Scientist: This site on an addiction module antitoxin from Pseudomonadota mixes aromatic rings with acidic side chains. How does a nanobody cover the rings without burying charges that lack a partner?

The target sequence is: MIKTSKFDAANYLKSPQAMADYLSEALATDDPEFICDALDTIARAKGMTQVAKETGLSRESLYKSLSGTTKPEFDTIRKVINSFGLRLVAEPIDKTEAA

The starting nanobody is: EVQLVESGGGVVQPGRSLRLSCAASGFTRSSYAMHWVRQAPGKGLEWIGNIFFSGIGIMNPSLKSLVTISRDDSTNTLYLQMNSLRAEDTAIYYCARGVRPIELGMSEMDSWGKGTLVTVSS

This is the structural model for those sequences.
Amino acid sequence: MIKTSKFDAANYLKSPQAMADYLSEALATDDPEFICDALDTIARAKGMTQVAKETGLSRESLYKSLSGTTKPEFDTIRKVINSFGLRLVAEPIDKTEAA
Amino acid sequence: EVQLVESGGGVVQPGRSLRLSCAASGFTRSSYAMHWVRQAPGKGLEWIGNIFFSGIGIMNPSLKSLVTISRDDSTNTLYLQMNSLRAEDTAIYYCARGVRPIELGMSEMDSWGKGTLVTVSS
């Protein structure tokens, strides 16, 4: 008897390290829909009101930007990521260095 | 055909450790997140944690100090290490496949193993 229930992923993204790990997994898919979904999930974990304040967006604009159905500006995405306590870095795709 | 086969369950005394295995086959792991879920008698499902293809995983915060999820890519096997077991850890433990590579939702599991019973009893 398997009884399923939906749970809020926000309950599991409590630390900056967990947020970084999850976002990195989404980025590795190289799929903008999955990347936006991950950003939305993390933003909900941190609190949409707080993220909106830190990015200068209204809560509704933030929802739209992270919906996966728009093309948000890079500056918007950068600010959202920074509001999670994270910074962007570039790493080469070279698998040897990643090992 | 997708197959998930759990093993390693049994009767253990409180305070002991136990490692469960989930042998996975029939699919490309990079397209899916893999999860451990348990169900205690008379209770609903409780998510334990996952592991993504990269080896990074998210853990249920209430359990993270008690359990570790790992894998062996050469045998396509997932592991759940449980430490300091208590009577309340008695449950059927399931391995499950999420429908998407970054899936965290428990209701979004499309394949389940049969489960392996762990009984913690003195």

Colleague: We can compare variants with the parent sequence, meaning the best design so far. All structures and binding outcomes here are computed, and none is measured in an assay. Numbering runs sequentially along each chain, and substitutions are always the binder's.

Scientist: Take R100L, L104W and M106N in CDR3. R100 touches target F34 and forms a salt bridge with D37, L104 meets target A9 and Y22, and M106 meets target F7. True or false: predicted binding is weaker than the parent's.

Colleague: True, it is predicted to be weaker, and no reliable pose emerges. Tryptophan may crowd its site and asparagine may cover a ring poorly, but their effects cannot be separated.

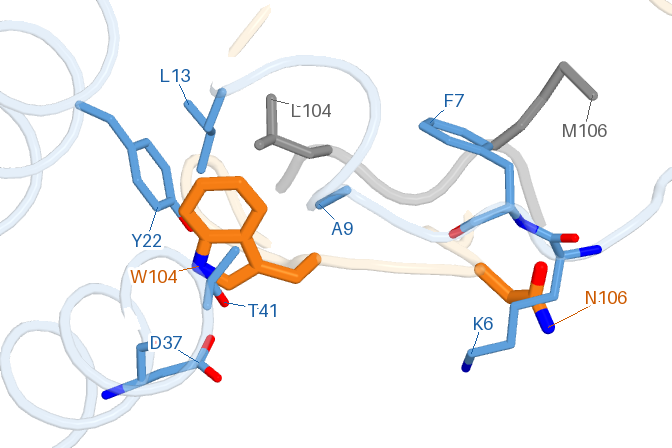
L104W and M106N overlaid on the parent pose, with old side chains gray, new ones orange and target residues, including F7, A9 and Y22, blue. Throughout, dashed lines are the polar contacts of just the one model drawn; only those that persist from model to model count as bonds in the text.

Scientist: In CDR2, F52 rests against target Y22 and E25. Does F52T favour or disfavour binding?

Colleague: It disfavours predicted binding, leaving the pose uncertain. Threonine is probably too small to replace the ring's broad contact.

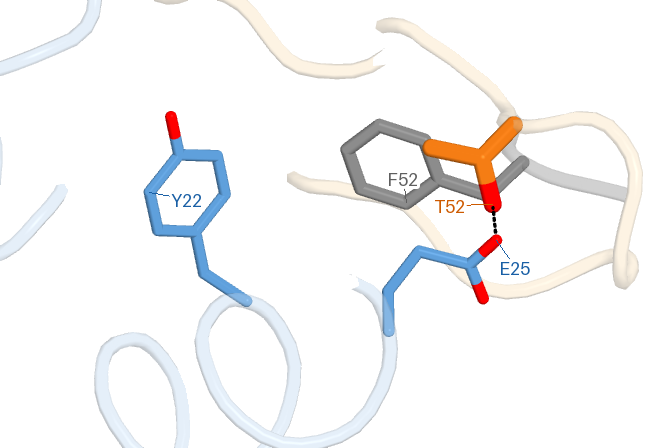
F52T beside target Y22 and E25.

Scientist: Which way does affinity move with R100I and E108L? R100 contacts target F34 and D37, while E108 has no stable partner.

Colleague: Predicted affinity stays about level, so the parent stays. I100 keeps target F34 but loses the salt bridge. Binder I58 gains target A18, and the I102 backbone hydrogen-bonds to target Y22. The salt bridge seems dispensable here, though those gains may mask a cost.

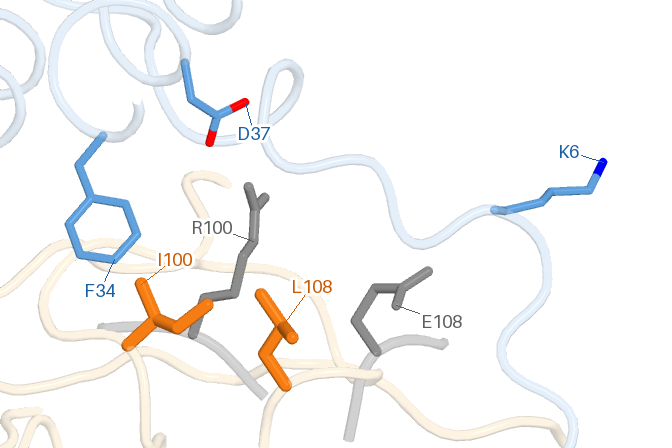
R100I and E108L with target K6, F34 and D37.

Scientist: Evaluate F52K with M106E, replacing the ring against target Y22 and E25 and the methionine against target F7.

Colleague: Computed affinity decreases, with no dependable pose. Both substitutions put charge where nonpolar groups meet aromatic rings, and shedding water from those charges is probably costly.

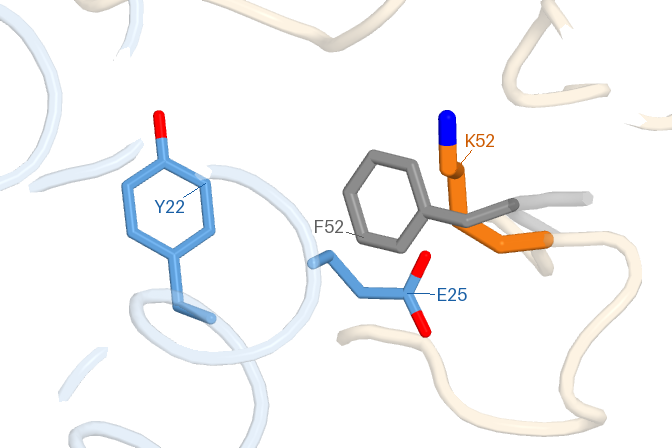
F52K beside target Y22 and E25.

Scientist: Where does a variant with E103S and M106P stand? E103 has no lasting contact, and M106 lies against target F7.

Colleague: Ahead in predicted binding, so it becomes the parent sequence. P106 keeps target F7, S103 remains unengaged, and the I102 backbone gains a hydrogen bond to target Y22. Proline may steady the loop, or removing glutamate may ease repulsion from an acidic surface.

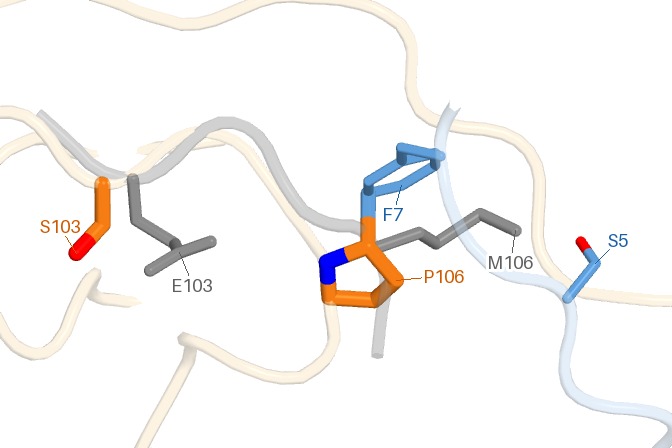
M106P and E103S with target S5 and F7.

Scientist: F52N replaces the ring on target Y22 and E25 with an amide. True or false: this variant binds less tightly.

Colleague: True, and the predicted loss is large. No pose is trustworthy, but with threonine also falling short, the position appears to need a large nonpolar face.

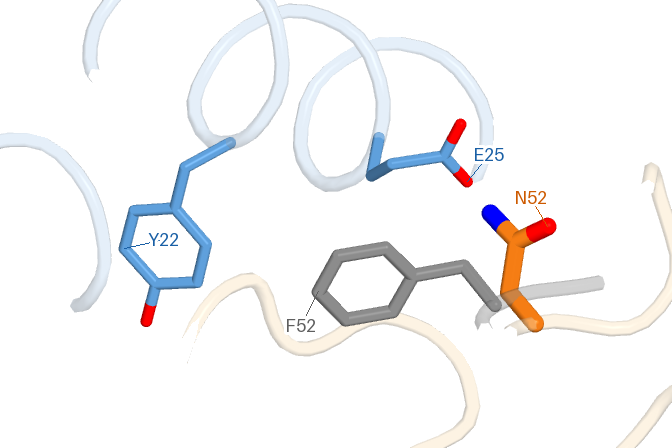
F52N overlaid on the parent pose near target Y22 and E25.

Scientist: M109 makes no consistent target contact. Does M109L favour or disfavour binding?

Colleague: Neither, by prediction, and it is not kept. L109 also has no partner. Contacts from binder W47 to target F7 and binder I58 to target Y22 drop out without evident cost.

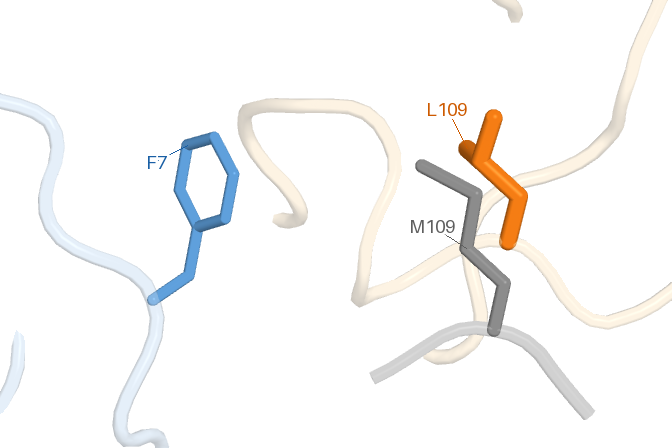
M109L with target F7.

Scientist: Which way does affinity move with G57S, V99K, L104I and M109L? Of the old residues, only L104 has a steady contact, with target Y22.

Colleague: Upward, in the prediction, and all four carry forward. I104 reaches target A9, L13 and Y22, S57 grazes target D21, and K99 and L109 have no partners. Binder I58 trades target Y12 for A18, while W47 loses target F7 and I102 loses its hydrogen bond. Broader packing at 104 may contribute, but no single substitution can take the credit.

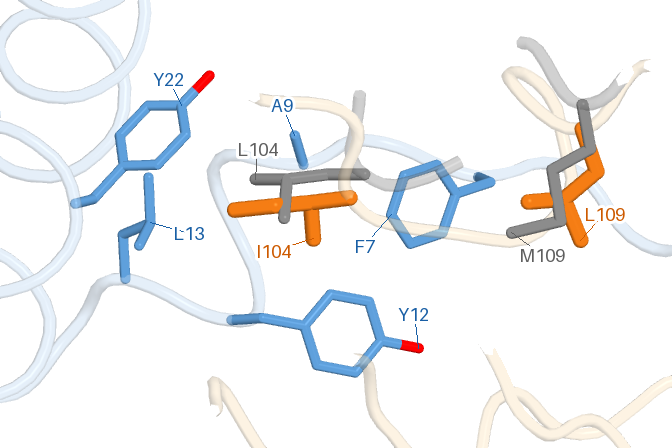
L104I and M109L with target F7, A9, Y12, L13 and Y22.

Scientist: Evaluate F53A, which removes a CDR2 ring with no regular target contact.

Colleague: Predicted affinity increases, and A53 joins the parent sequence. Alanine has no partner either, so the contacts do not explain the gain.

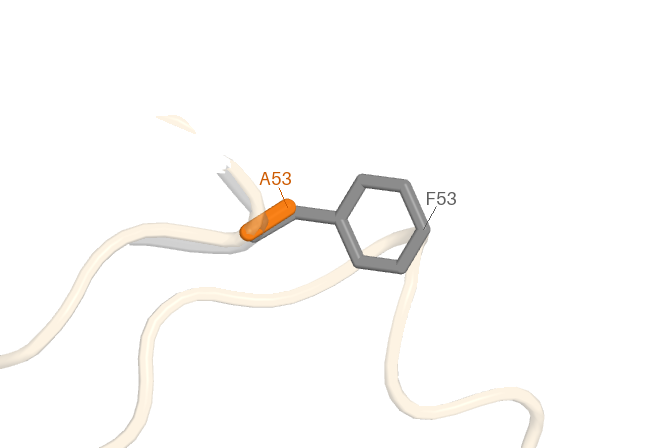
F53A, with no target residue close enough to draw.

Scientist: Where do A53L, I104L and P106L together stand? A53 is unengaged, I104 touches target A9, L13 and Y22, and P106 touches target F7 and Y12.

Colleague: About level in modelled binding, so the parent remains. L53 stays unengaged, L104 keeps the same partners, and L106 exchanges ring packing for a backbone hydrogen bond to target D8. Binder F52 and I102 gain interactions with target Y22, and P101 with target T29, while P61 loses target K14. These changes may offset one another.

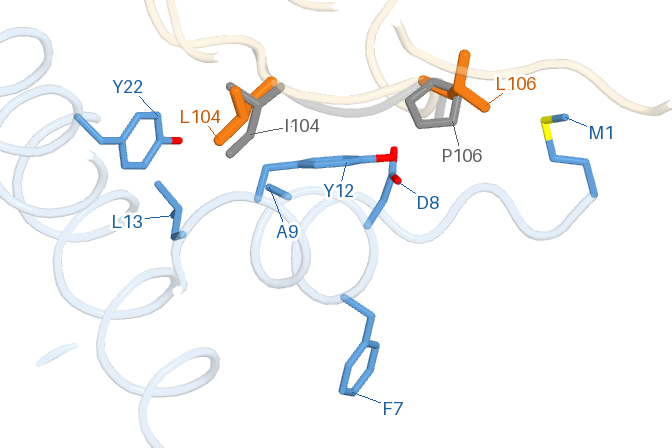
I104L and P106L with target F7, D8, A9, Y12, L13 and Y22.

Scientist: Consider I104M and E108D. I104 sits against target A9, L13 and Y22, and E108 has no steady partner. True or false: binding weakens.

Colleague: True, as computed. M104 keeps those neighbours and D108 finds none. Binder P106 loses target Y12, though F52 gains target Y22. Flexible methionine may cost more to hold still than a branched side chain, but E108D could also matter.

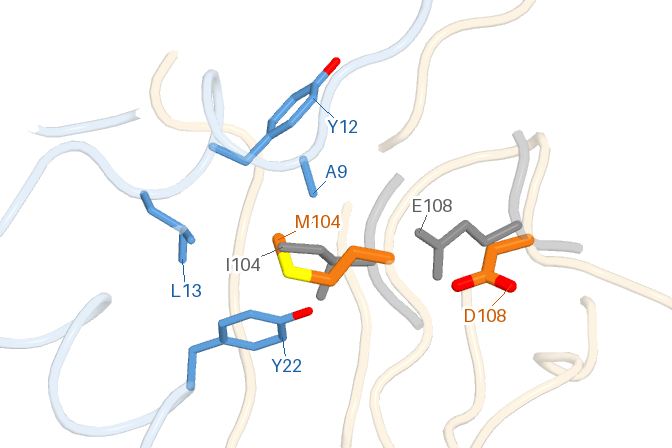
I104M and E108D with target A9, Y12, L13 and Y22.

Scientist: In CDR2, I56 leans on target D21, and I58 brushes target Y12, L13, A18 and Y22. Do I56V and I58L favour or disfavour binding?

Colleague: They disfavour predicted binding. V56 keeps target D21, L58 loses target Y22, and the pose shifts. Despite some new contacts elsewhere, binder I104 loses target A9 and L13. Even conservative changes in shape can apparently unseat another loop.

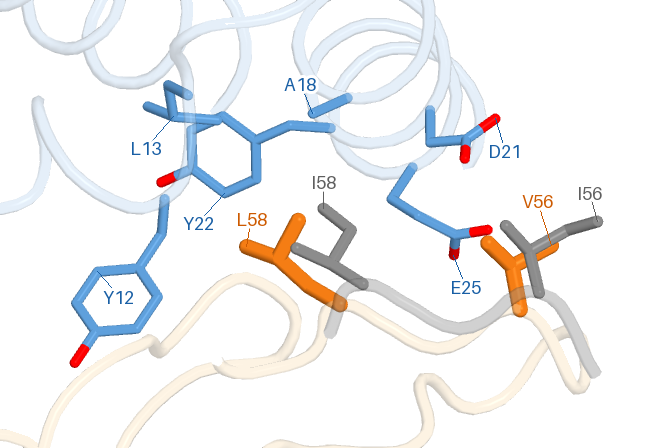
I58L and I56V with target Y12, L13, A18, D21 and Y22.

Scientist: Which way does affinity move with I58L and P106L? I58 has those same light contacts, and P106 rests on target F7 and Y12.

Colleague: Downward, by prediction. L58 settles against target A18 and Y22, but L106 holds no contact, and binder P61 loses target K14. Lost ring packing may contribute, although P106L also appears in a level variant. I58L is now common to two weaker ones, which makes it suspect.

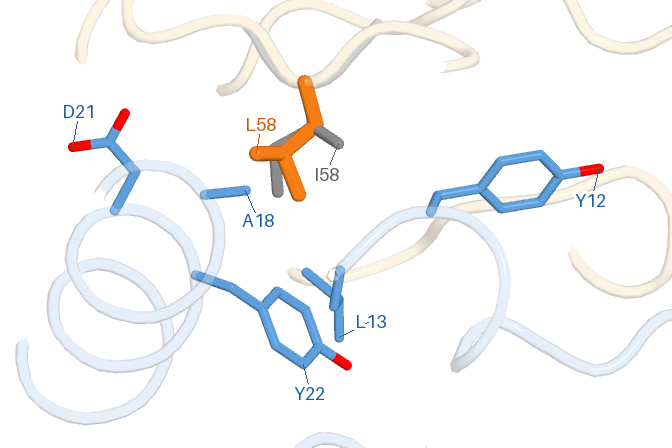
I58L with target Y12, L13, A18, D21 and Y22.

Scientist: Evaluate R100S, I104L, G105D and P106L. On the target, R100 contacts F34 and D37, I104 contacts A9, L13 and Y22, G105 skims Y12, and P106 contacts F7 and Y12.

Colleague: Expected affinity decreases. S100 keeps target F34 without the salt bridge, and L104 keeps its partners. D105 only grazes target F7, D8 and A9, as L106 does target T4. Binder E108 now lies near target D37, so removing a positive charge while adding a negative one plausibly increases repulsion.

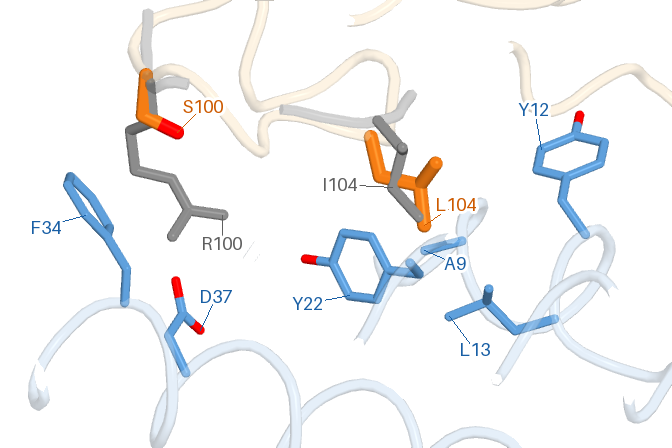
I104L and R100S with target A9, L13, Y22, F34 and D37.

Scientist: Where does a variant with R29F, M59I and I104L stand? R29 in CDR1 has no partner, M59 in CDR2 brushes target Y12, and I104 meets target A9, L13 and Y22.

Colleague: Ahead in predicted binding, and it becomes the parent sequence. L104 adds target Y12, while F29 and I59 make no stable contact. Binder L45, F52 and P101 gain target I2, Y22 and T29, respectively. The whole face may seat better, but I104L also occurs in level and weaker variants, so leucine alone cannot be credited.

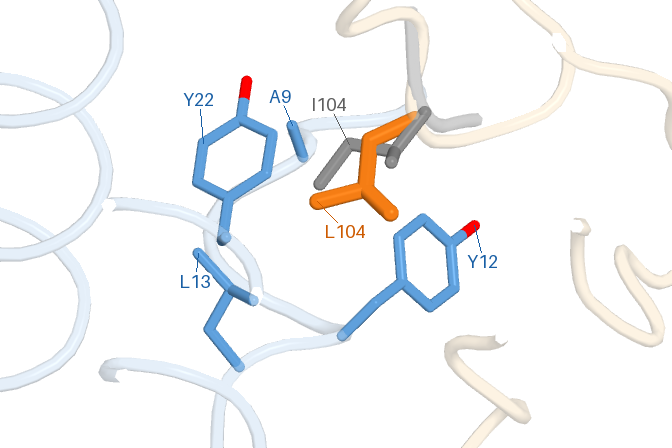
I104L with target A9, Y12, L13 and Y22.

Scientist: Take F52R, I58Y, L104G and S107Y. F52 touches target Y22 and E25, I58 target Y22, L104 target A9, Y12, L13 and Y22, and S107 target T4. True or false: binding is weaker.

Colleague: True, it is predicted to be far weaker, with no credible pose. Three nonpolar side chains around target Y22 change at once, which probably dismantles that cluster.

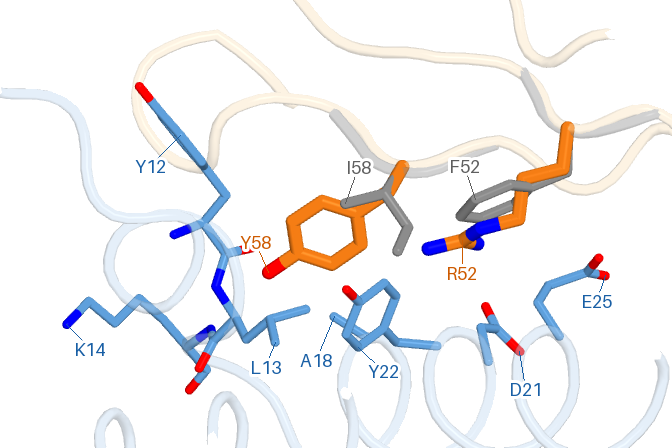
I58Y and F52R overlaid on the parent pose near target Y12, A18, Y22 and E25.

Scientist: Do I58G, I102M and S107Y favour or disfavour binding? I58 meets target Y22 and S107 target T4. I102 lies against target Y22, E25, A26 and F34, with a backbone hydrogen bond to that tyrosine.

Colleague: They strongly disfavour predicted binding, and the new contacts are unresolved. Glycine removes packing surface, methionine loses the branched shape, and tyrosine may crowd target T4. Any of these could contribute.

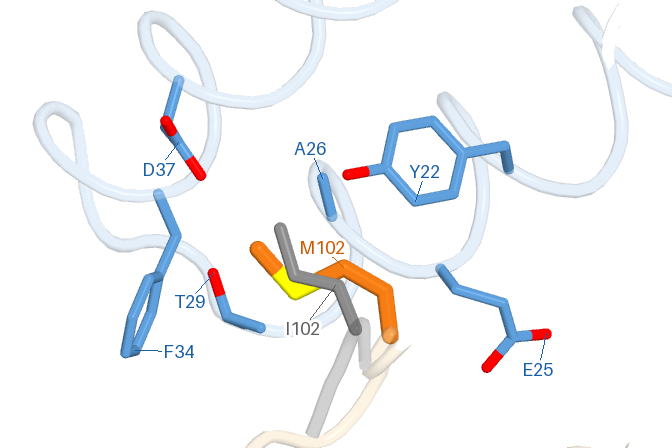
I102M with target Y22, E25, A26 and F34.

Scientist: Which way does affinity move with I56L, R100K, P101Y and S107F? I56 touches target D21, R100 target F34 and D37, P101 target T29 and F34, and S107 target T4.

Colleague: Sharply downward in the prediction, without a reliable pose. Lysine preserves the charge, so the rings replacing compact proline and serine are likelier causes, though neither is isolated.

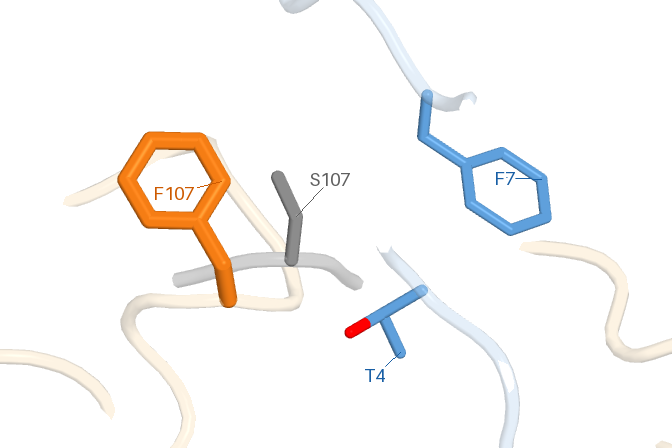
S107F overlaid on the parent pose near target T4 and F7.

Scientist: Which design is best overall?

Colleague: The one carrying R29F, F53A, G57S, M59I, V99K, E103S, M106P and M109L, with leucine again at 104. Its predicted binding is far better than the start's, and its interface is confidently modelled.

Its sequence is: EVQLVESGGGVVQPGRSLRLSCAASGFTFSSYAMHWVRQAPGKGLEWIGNIFASGISIINPSLKSLVTISRDDSTNTLYLQMNSLRAEDTAIYYCARGKRPISLGPSELDSWGKGTLVTVSS

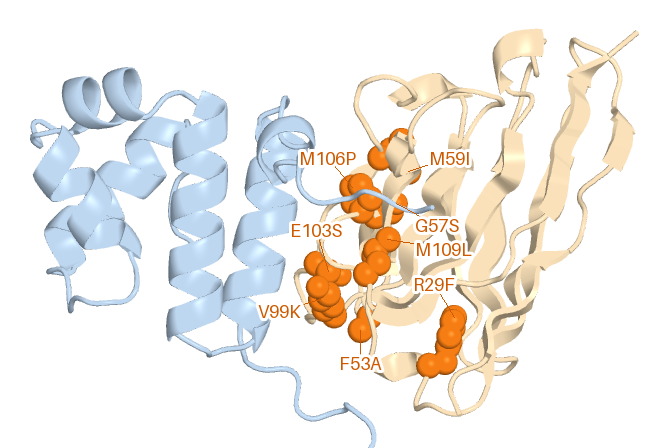
The final complex, with the target pale blue, the binder pale orange and side chains that differ from the start as orange spheres.

Scientist: What does this target want from a binder?

Colleague: The predictions favour a nonpolar cluster around target Y22: phenylalanine at binder position 52, isoleucines at 58 and 102, and leucine or isoleucine at 104, reaching target A9 and L13. Compact residues flank it, with P101 on target T29 and F34, P106 on target F7 and Y12, and S107 on target T4. The framework helps too, as W47, N60 and P61 cover target Y12, and L45 and W112 cover target I2.

Along the acidic edge, the favoured design places I56 against target D21, hydrogen-bonds S54 to target E25, and pairs R100 with target D37, although that salt bridge appears replaceable. Alanine is favoured over phenylalanine at 53, despite making no contact.

The clearest thing to avoid is a small polar residue at 52. More tentatively, since the evidence comes from combined substitutions, the predictions argue against charges on the aromatic patch, added acid in CDR3, reshaping 58, glycine or tryptophan at 104, and bulky rings at 101 or 107.